# Reshaping an antibody interface with a Verrucomicrobiota carrier domain

The starting design is an antibody Fv that straddles its target, a carrier domain-containing protein from Verrucomicrobiota. Its light chain (LC) covers a largely hydrophobic helical face, while its heavy chain (HC) meets the neighbouring arginine-bearing loops.

Target: MTVKREQVLTIILETLHELGEDIASDELMNADEATRLFGARSPLDSINLVNFIAEVEERISDDFGIEIVLANQNAMSMTHSPFRRVSSCTDYVLTLIEQQKS

Starting design: VH: EVQLVESGPALVKPTQTLTLTCSFSGFSLDTEGSGVSWIRQPPGKALEWLALIFRDEDDDYITYSSSLKTRLTISKDTSKSQVVLTMTNMDPVDTATYYCARSGVGDDSPGSYLDLWGRGTLVTVSS VL: QPVLTQPPSASGTPGQRVTISCSGSSSKFRYLVVSWYQQVPGTAPKLLIYGNDKRPSGVPDRFSGSKSATSASLAISGLQSEDEADYYCAATFAFAPSPTVFGGGTKLTVL

Computed backbone of the complex, before any changes:
């Protein structure tokens, strides 16, 4: 089974849209690849970011039967974090999925 | 030489606003990944984190203890090398030693940590 | 908000190995990174361990840290009388700025 980038992106965006409804955030409900996931310009606080990360891991497991851990050595420094934007987060999740199949 | 020093009143009356200043030297808060946290410790009790100001790219990320966030404001003045904490509506239960500490990140590890602490300043809240 | 639970006290004799545990209350503990602080009574806390298991320059290698998905541990080998202090674990989110959560502290007595 090959997981496509668009499938991962859809999971991430749907998770953000649902969180946006829960906290009444128009920015999250309209999230796209450029949306920031942390930092001063992000609509997420640290608690919501942790919840988002946990939910994405769960949805990947439910949809593809693949267990990934987003907090690994490849996400070492906040200045180089793949979780800064939706686009980089999507690519990072794909990388982790591919590593599980090697 | 890297230092942080807390200053502010030793005595505050209930309902008053506390203003604490952290004067720092030997580092900058304009560099991405640099930050300062405030932490307090009531006499004989555990450490309690209060607030963070953290440089994130070209802006500052600010976050507060969820239980105290309506009472806290943190800001910085890089021209004076100072971070300021304001806490409104003080109560005797807020009596504590207040610390400022540098929040850093490492290239070799995830997360952040408090790598340098000021000596602390005791604030007593009493009529 | 996650809660970090530490034993309120620990003890050992000089030369022995002591461990201090730090347990997370939430399944989300695996997303957190732990640091450890030593506080000699009457002084400010001092960083002992960061990034779960790393020592800053100047901290003796007899101090070590470890972490699992549910708990963290500080180990002190070759216990010395000057190790008598309060020890706090603390946690932050691994890859974004976040609040710091402190454990309740452990008073270590050297017998």
């Amino acid at each position: 089974m090959t997981v496509k980038r668009e499938q991962v992106l859809t999971i991430i965006l749907e998770t953000l849209h649902e969180l946006g409804e829960d906290i009444a955030s128009d920015e999250l409900m309209n999230a796209d690849e450029a949306t920031r996931l942390f930092g001063a310009r992000s609509p997420l606080d640290s608690i919501n970011l942790v919840n988002f990360i946990a939910e994405v891991e769960e949805r990947i497991s439910d949809d593809f039967g693949i267990e990934i851990v987003l907090a690994n050595q490849n996400a070492m420094s906040m200045t180089h974090s793949p979780f800064r934007r939706v686009s980089s987060c999507t690519d990072y999740v794909l990388t982790l999925i591919e590593q599980q199949k090697s | 030489e890297v230092q942080l020093v807390e200053s502010g009143p030793a005595l505050v009356k209930p309902t008053q606003t506390l203003t604490l200043t952290c004067s720092f030297s030997g580092f900058s808060l304009d560099t991405e990944g640099s930050g300062v946290s405030w932490i307090r410790q009531p006499p004989g009790k555990a450490l309690e984190w209060l607030a963070l100001i953290f440089r994130d790219e070209d802006d500052d990320y600010i976050t507060y203890s969820s239980s105290l966030k309506t009472r806290l404001t943190i800001s910085k003045d890089t021209s004076k090398s100072q971070v300021v904490l304001t806490m409104t509506n003080m109560d005797p239960v807020d009596t504590a030693t207040y610390y400022c500490a540098r929040s850093g990140v490492g290239d070799d590890s995830p997360g952040s940590y408090l790598d340098l602490w000021g000596r602390g300043t005791l604030v007593t809240v009493s009529s | 908000q996650p809660v970090l639970t530490q034993p309120p006290s620990a003890s050992g004799t000089p030369g022995q190995r002591v461990t201090i545990s730090c347990s997370g209350s939430s399944s989300k503990f695996r997303y957190l990174v732990v640091s450890w602080y030593q506080q000699v009574p009457g002084t400010a806390p001092k960083l002992l361990i960061y990034g779960n298991d790393k020592r800053p320059s100047g901290v003796p290698d007899r101090f070590s840290g470890s972490k699992s998905a549910t708990s963290a541990s500080l180990a002190i080998s070759g216990l010395q009388s000057e190790d008598e202090a309060d020890y706090y674990c603390a946690a932050t989110f691994a890859f974004a700025p976040s609040p710091t959560v402190f454990g309740g502290g452990t008073k270590l007595t050297v017998l």

Nothing here is measured: all structures and binding outcomes are computed predictions. Numbering runs sequentially along each chain. Binder residues carry HC or LC, and unprefixed residues belong to the target.

LC Y31 lies across V50, I53, A54 and A71 and hydrogen-bonds to E57. Beside it, CDR-L3 covers a nonpolar patch that includes F38, L49, M78 and F83. The acidic stretch from HC D56 to HC D59 in CDR-H2 pairs with R36, R41 and R84. Each variant is compared with the baseline, meaning the best design so far.

## LC P97I + LC S98R

This variant's predicted binding falls far below the baseline's. LC P97 originally rests against F38 and M78, while LC S98 only grazes S46. The variant cannot be placed reliably, so its contacts are unknown. Losing proline may loosen CDR-L3, and arginine may sit poorly near a basic surface.

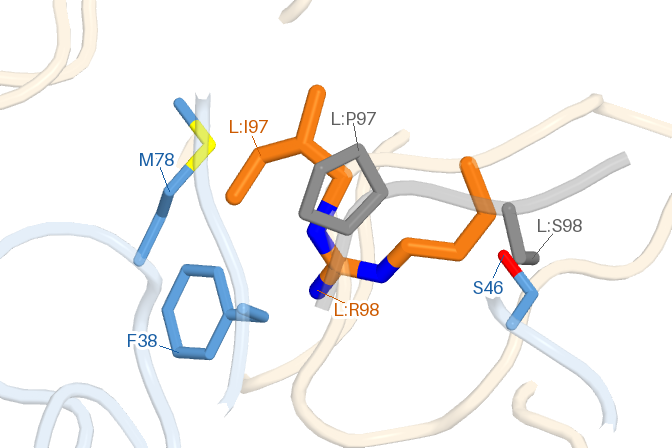
LC P97I + LC S98R near F38, S46 and M78, with old side chains in gray, new ones in orange and target residues in blue. Dashes in these pictures mark polar contacts in a single prediction; a bond that most other predictions lack is treated as absent in the text.

## HC R55N + LC F95I

The modelled complex is likely about as tight as the baseline's. Neither residue at HC 55 engages the target steadily. LC I95 keeps the phenylalanine's contacts with I53, A71 and F83, although the backbone hydrogen bond to S81 goes. This hydrophobic site apparently does not require an aromatic ring. Neither replacement is kept.

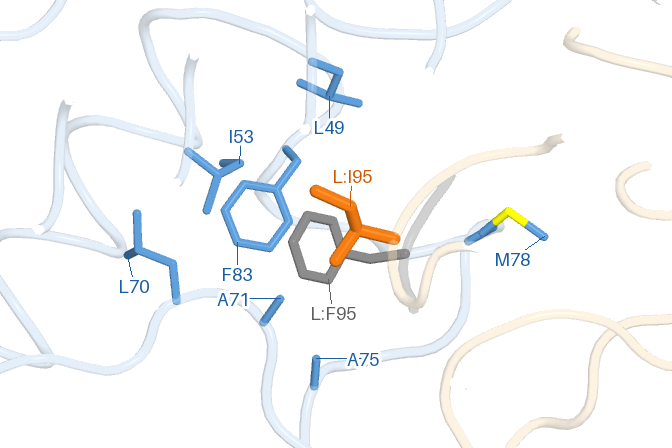
LC F95I among L49, I53, A71 and F83.

## HC V105T + LC F95I

The predicted binding call is essentially no change. HC T105 gives up the valine's contact with M78, while LC I95 again loses the S81 bond and this time also reaches L49. The replacements could be individually neutral or could offset each other. The starting design remains the baseline.

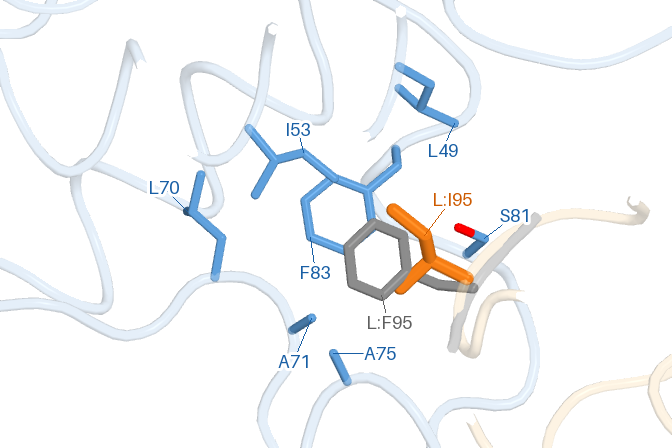
LC F95I with L49, I53, A71, S81 and F83.

## HC D60Y + LC Y31N

For binding to the target, the computed result is a loss. HC D60 is peripheral, just brushing A40, whereas LC Y31 supplies both a broad nonpolar surface and a hydrogen bond. A short, polar asparagine probably cannot do both jobs. That remains an inference, since the variant has no dependable pose and HC Y60 may also cost something.

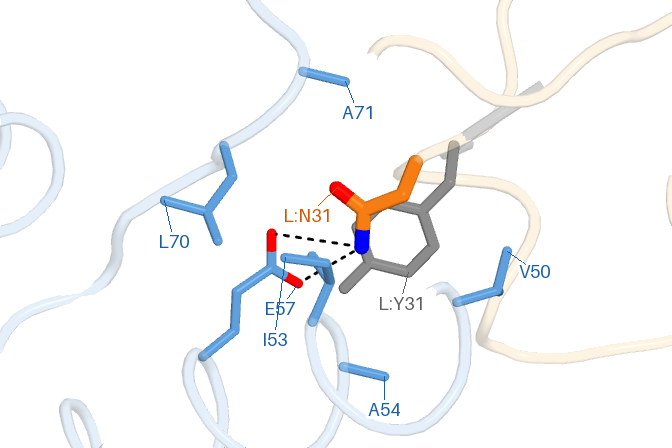
LC Y31N beside V50, I53, A54, E57 and A71.

## HC F54R + LC Y31V

This variant is predicted to underperform the baseline by a wide margin. HC F54 originally leans on M78, and arginine brings charge to that nonpolar contact. Valine keeps LC 31 hydrophobic but lacks tyrosine's reach and its hydroxyl for E57. Either could be damaging, and the modelled placement is too uncertain to show what happens.

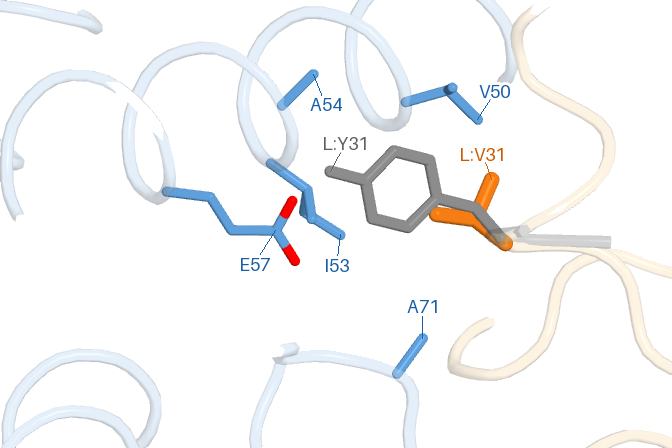
LC Y31V beside V50, I53, A54, E57 and A71.

## LC R30L + LC F95R

The modelled complex is likely far looser than the baseline's. Leucine cannot maintain the salt bridge from LC R30 to E57. Arginine at LC 95 would put a charge among I53, A71 and F83, where shedding its water should be expensive. No trustworthy arrangement emerges to confirm either explanation.

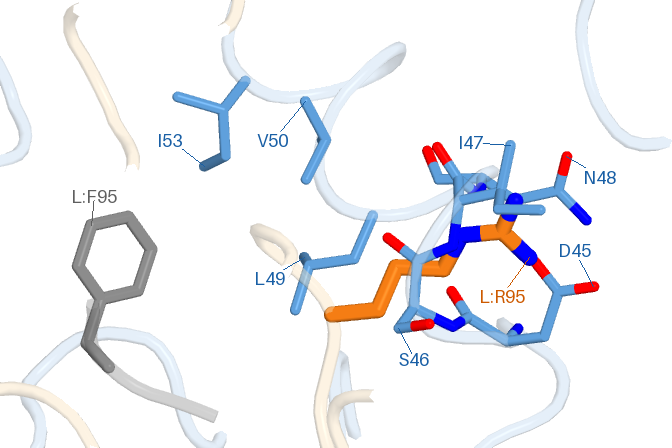
LC F95R, laid onto the earlier design's pose, near S46, L49, V50 and I53.

## HC D60E + LC S98P

The predicted binding call is a loss. HC E60 stays at the fringe of A40, as the aspartate does, and LC P98 turns a glancing contact with S46 into a backbone hydrogen bond. Elsewhere, however, HC D58 loses its salt bridge to R41. That disturbance of the acidic loop may outweigh the new bond.

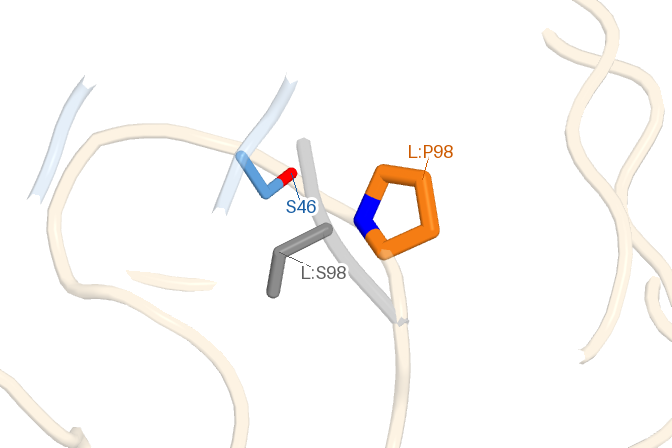
LC S98P next to S46.

## LC L32Y + LC F95I

Here the computed result for binding is a gain over the baseline. LC L32 has no stable contact, but the longer tyrosine reaches V50. LC I95 holds I53, A71 and F83 without the S81 bond. Meanwhile LC K28 gains A54 and HC F54 slips off M78.

Since the earlier pairs containing LC F95I are neutral, better coverage of the helix by tyrosine is a plausible explanation, although LC L32Y is not tested alone. Both replacements enter the baseline.

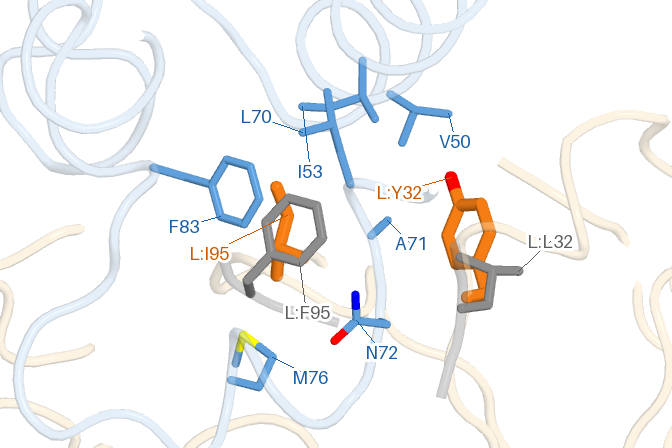
LC L32Y + LC F95I with V50, I53, A71 and F83.

## HC D107T + LC A96E

This variant's predicted binding underperforms the new baseline. HC 107 only skims S77 with either side chain. LC A96 sits against F38, whereas glutamate scarcely meets the ring, and a salt bridge that HC E57 makes with R85 in this baseline disappears. A carboxylate is probably a poor substitute for a methyl group beside an aromatic surface.

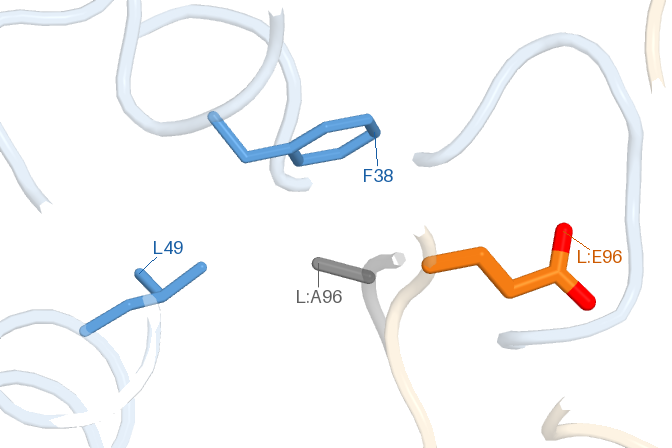
LC A96E near F38 and L49.

## HC F54L + HC V105T

The modelled complex is likely tighter than the baseline's. By this stage neither HC F54 nor HC V105 holds the target steadily. HC L54 restores contact with M78, and HC E32 and HC D56 also close around that methionine, although HC E57 loses R85. HC T105 makes no lasting contact.

Leucine may fit against methionine better than the flat ring does, but an indirect contribution from threonine cannot be excluded. Both replacements are carried forward.

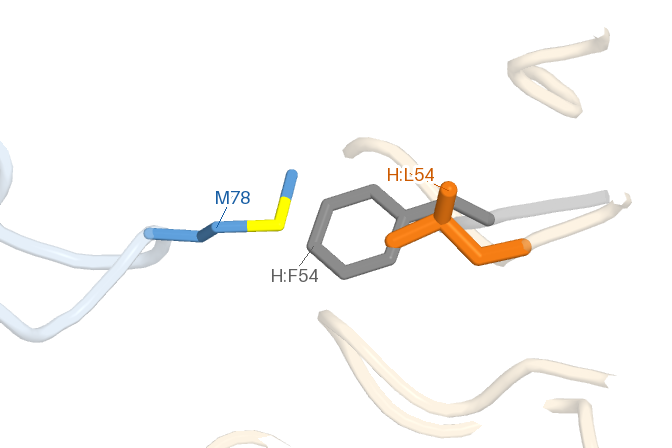
HC F54L beside M78.

## HC L54I + LC F93V

The predicted binding call is a gain. Both replaced positions actually touch less: HC I54 only brushes M78, and LC V93 keeps V50 but gives up L49. The additions are elsewhere, as LC I95 takes up L49, LC Y31 settles back against A71 and HC Y61 reaches A40.

Trimming a bulky ring may let its neighbours seat better, though the effects of the two replacements cannot be separated. This variant becomes the baseline.

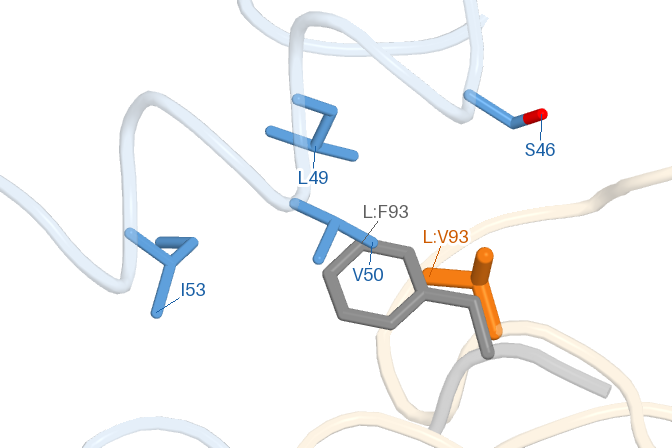
LC F93V with S46, L49, V50 and I53.

## HC E57W + HC D59W

For binding, the computed result is a large loss. In the baseline, HC E57 forms salt bridges with R36, R41 and R84, and HC D59 pairs with R41. The tryptophans still meet the target, HC W57 at R84 and HC W59 at A40 and R41, and LC V93 gains S46. Those contacts apparently cannot repay the lost charge complementarity.

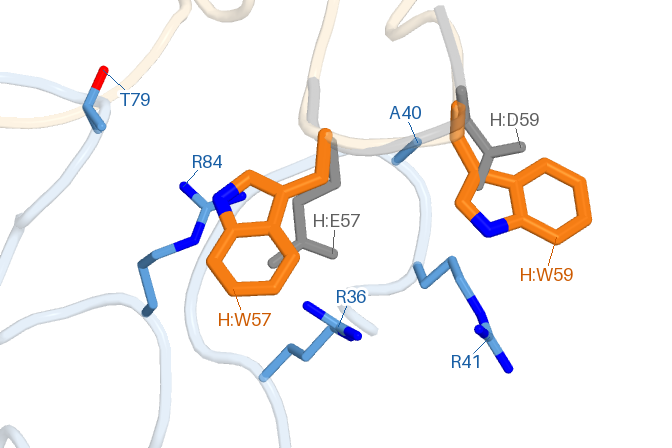
HC E57W + HC D59W among R36, A40, R41 and R84.

## HC D107L + LC P97R

This variant is predicted to bind less well than the baseline. HC 107 remains marginal at S77. LC R97 keeps the proline's contact with M78 but loses F38 and brings positive charge close to R84, which is probably repulsive. HC D56 also leaves M78, and LC Y32 leaves V50, suggesting a wider disturbance.

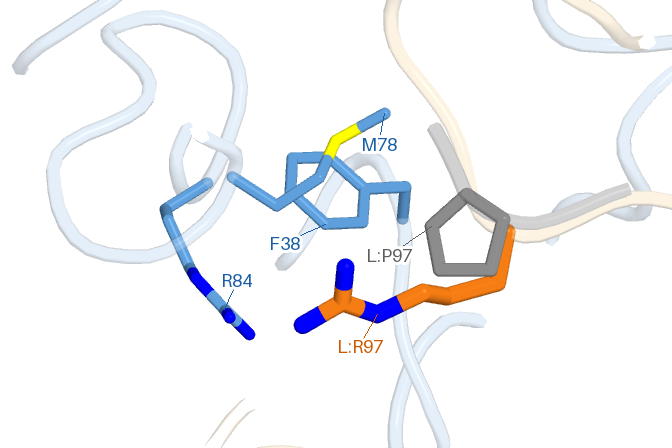
LC P97R near F38, M78 and R84.

## HC D59S + LC V93P

The modelled complex is likely much looser than the baseline's. Serine at HC 59 forfeits the R41 salt bridge and merely grazes A40. LC P93 meets V50 as valine does, but LC Y31 loses A71, perhaps because proline alters the neighbouring loop's backbone. Both variants lacking HC D59 fare very poorly, which suggests its charge matters, although each carries another replacement.

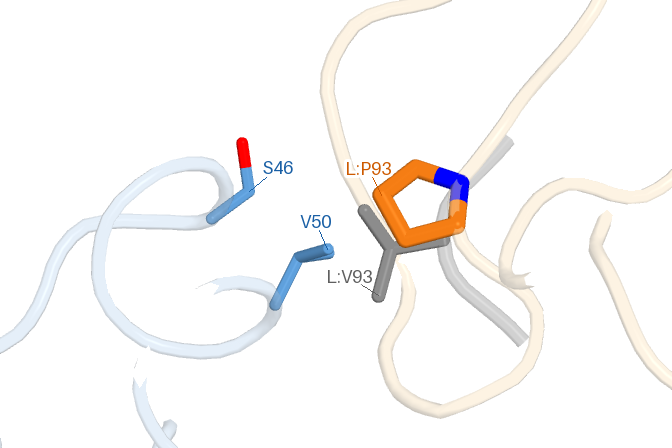
LC V93P beside S46 and V50.

## HC G33S + LC P97L

The predicted binding call is a loss. HC S33 lacks the glycine's faint contact with M78, and LC L97 only skims F38 and M78, where proline sits snugly. HC T105 gains M78 as HC D56 loses it. Hydrophobicity alone seems insufficient at LC 97, where proline's compact ring and constrained backbone may both matter. The baseline is unchanged.

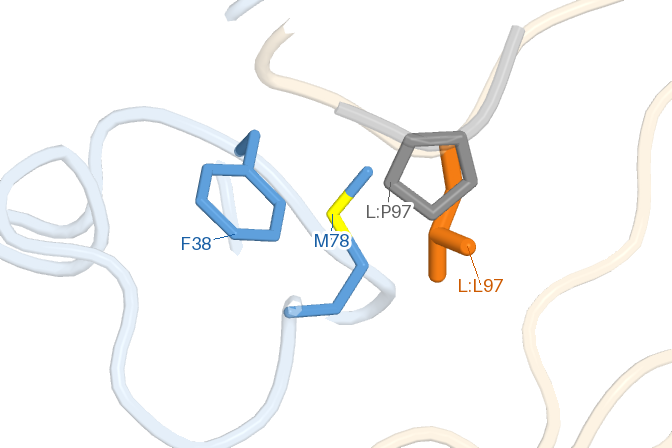
LC P97L beside F38 and M78.

## HC F54I + HC V105T + LC L32Y + LC F93V + LC F95I

The best design carries these five replacements. It is predicted to bind far better than the starting design, and its interface is modelled with confidence.

Final design: VH: EVQLVESGPALVKPTQTLTLTCSFSGFSLDTEGSGVSWIRQPPGKALEWLALIIRDEDDDYITYSSSLKTRLTISKDTSKSQVVLTMTNMDPVDTATYYCARSGTGDDSPGSYLDLWGRGTLVTVSS VL: QPVLTQPPSASGTPGQRVTISCSGSSSKFRYYVVSWYQQVPGTAPKLLIYGNDKRPSGVPDRFSGSKSATSASLAISGLQSEDEADYYCAATVAIAPSPTVFGGGTKLTVL

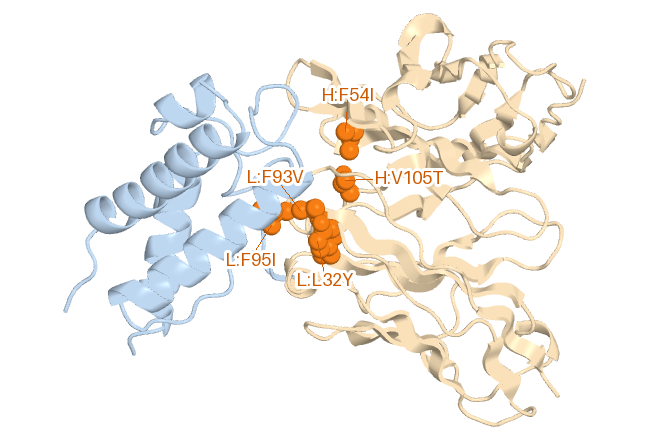
The whole final complex, with the target in pale blue, the binder in pale orange and side chains that differ from the start as orange spheres.

## What this target wants from a binder

Opposite R36, R41 and R84, the predictions favor carboxylates, supplied by HC E32 and the stretch from HC D56 to HC D59. On the helix they favor tyrosines, with LC Y31 spanning the nonpolar face and bonding to E57, and LC Y32 joining LC K28 over V50.

Across the hydrophobic patch, they favor compact nonpolar side chains: LC V93 on V50, LC I95 among L49, I53, A71 and F83, LC A96 on F38, and LC P97 against F38 and M78. An aliphatic residue at HC 54, near M78, also accompanies the better designs.

The predictions disfavor trading the salt-bridging acids for neutral residues, shortening LC Y31, introducing charge at LC 95 to LC 97, and either removing LC P97 or adding prolines at LC 93 or LC 98. Because every variant pairs two replacements, these preferences are firmer as a pattern than at any single position.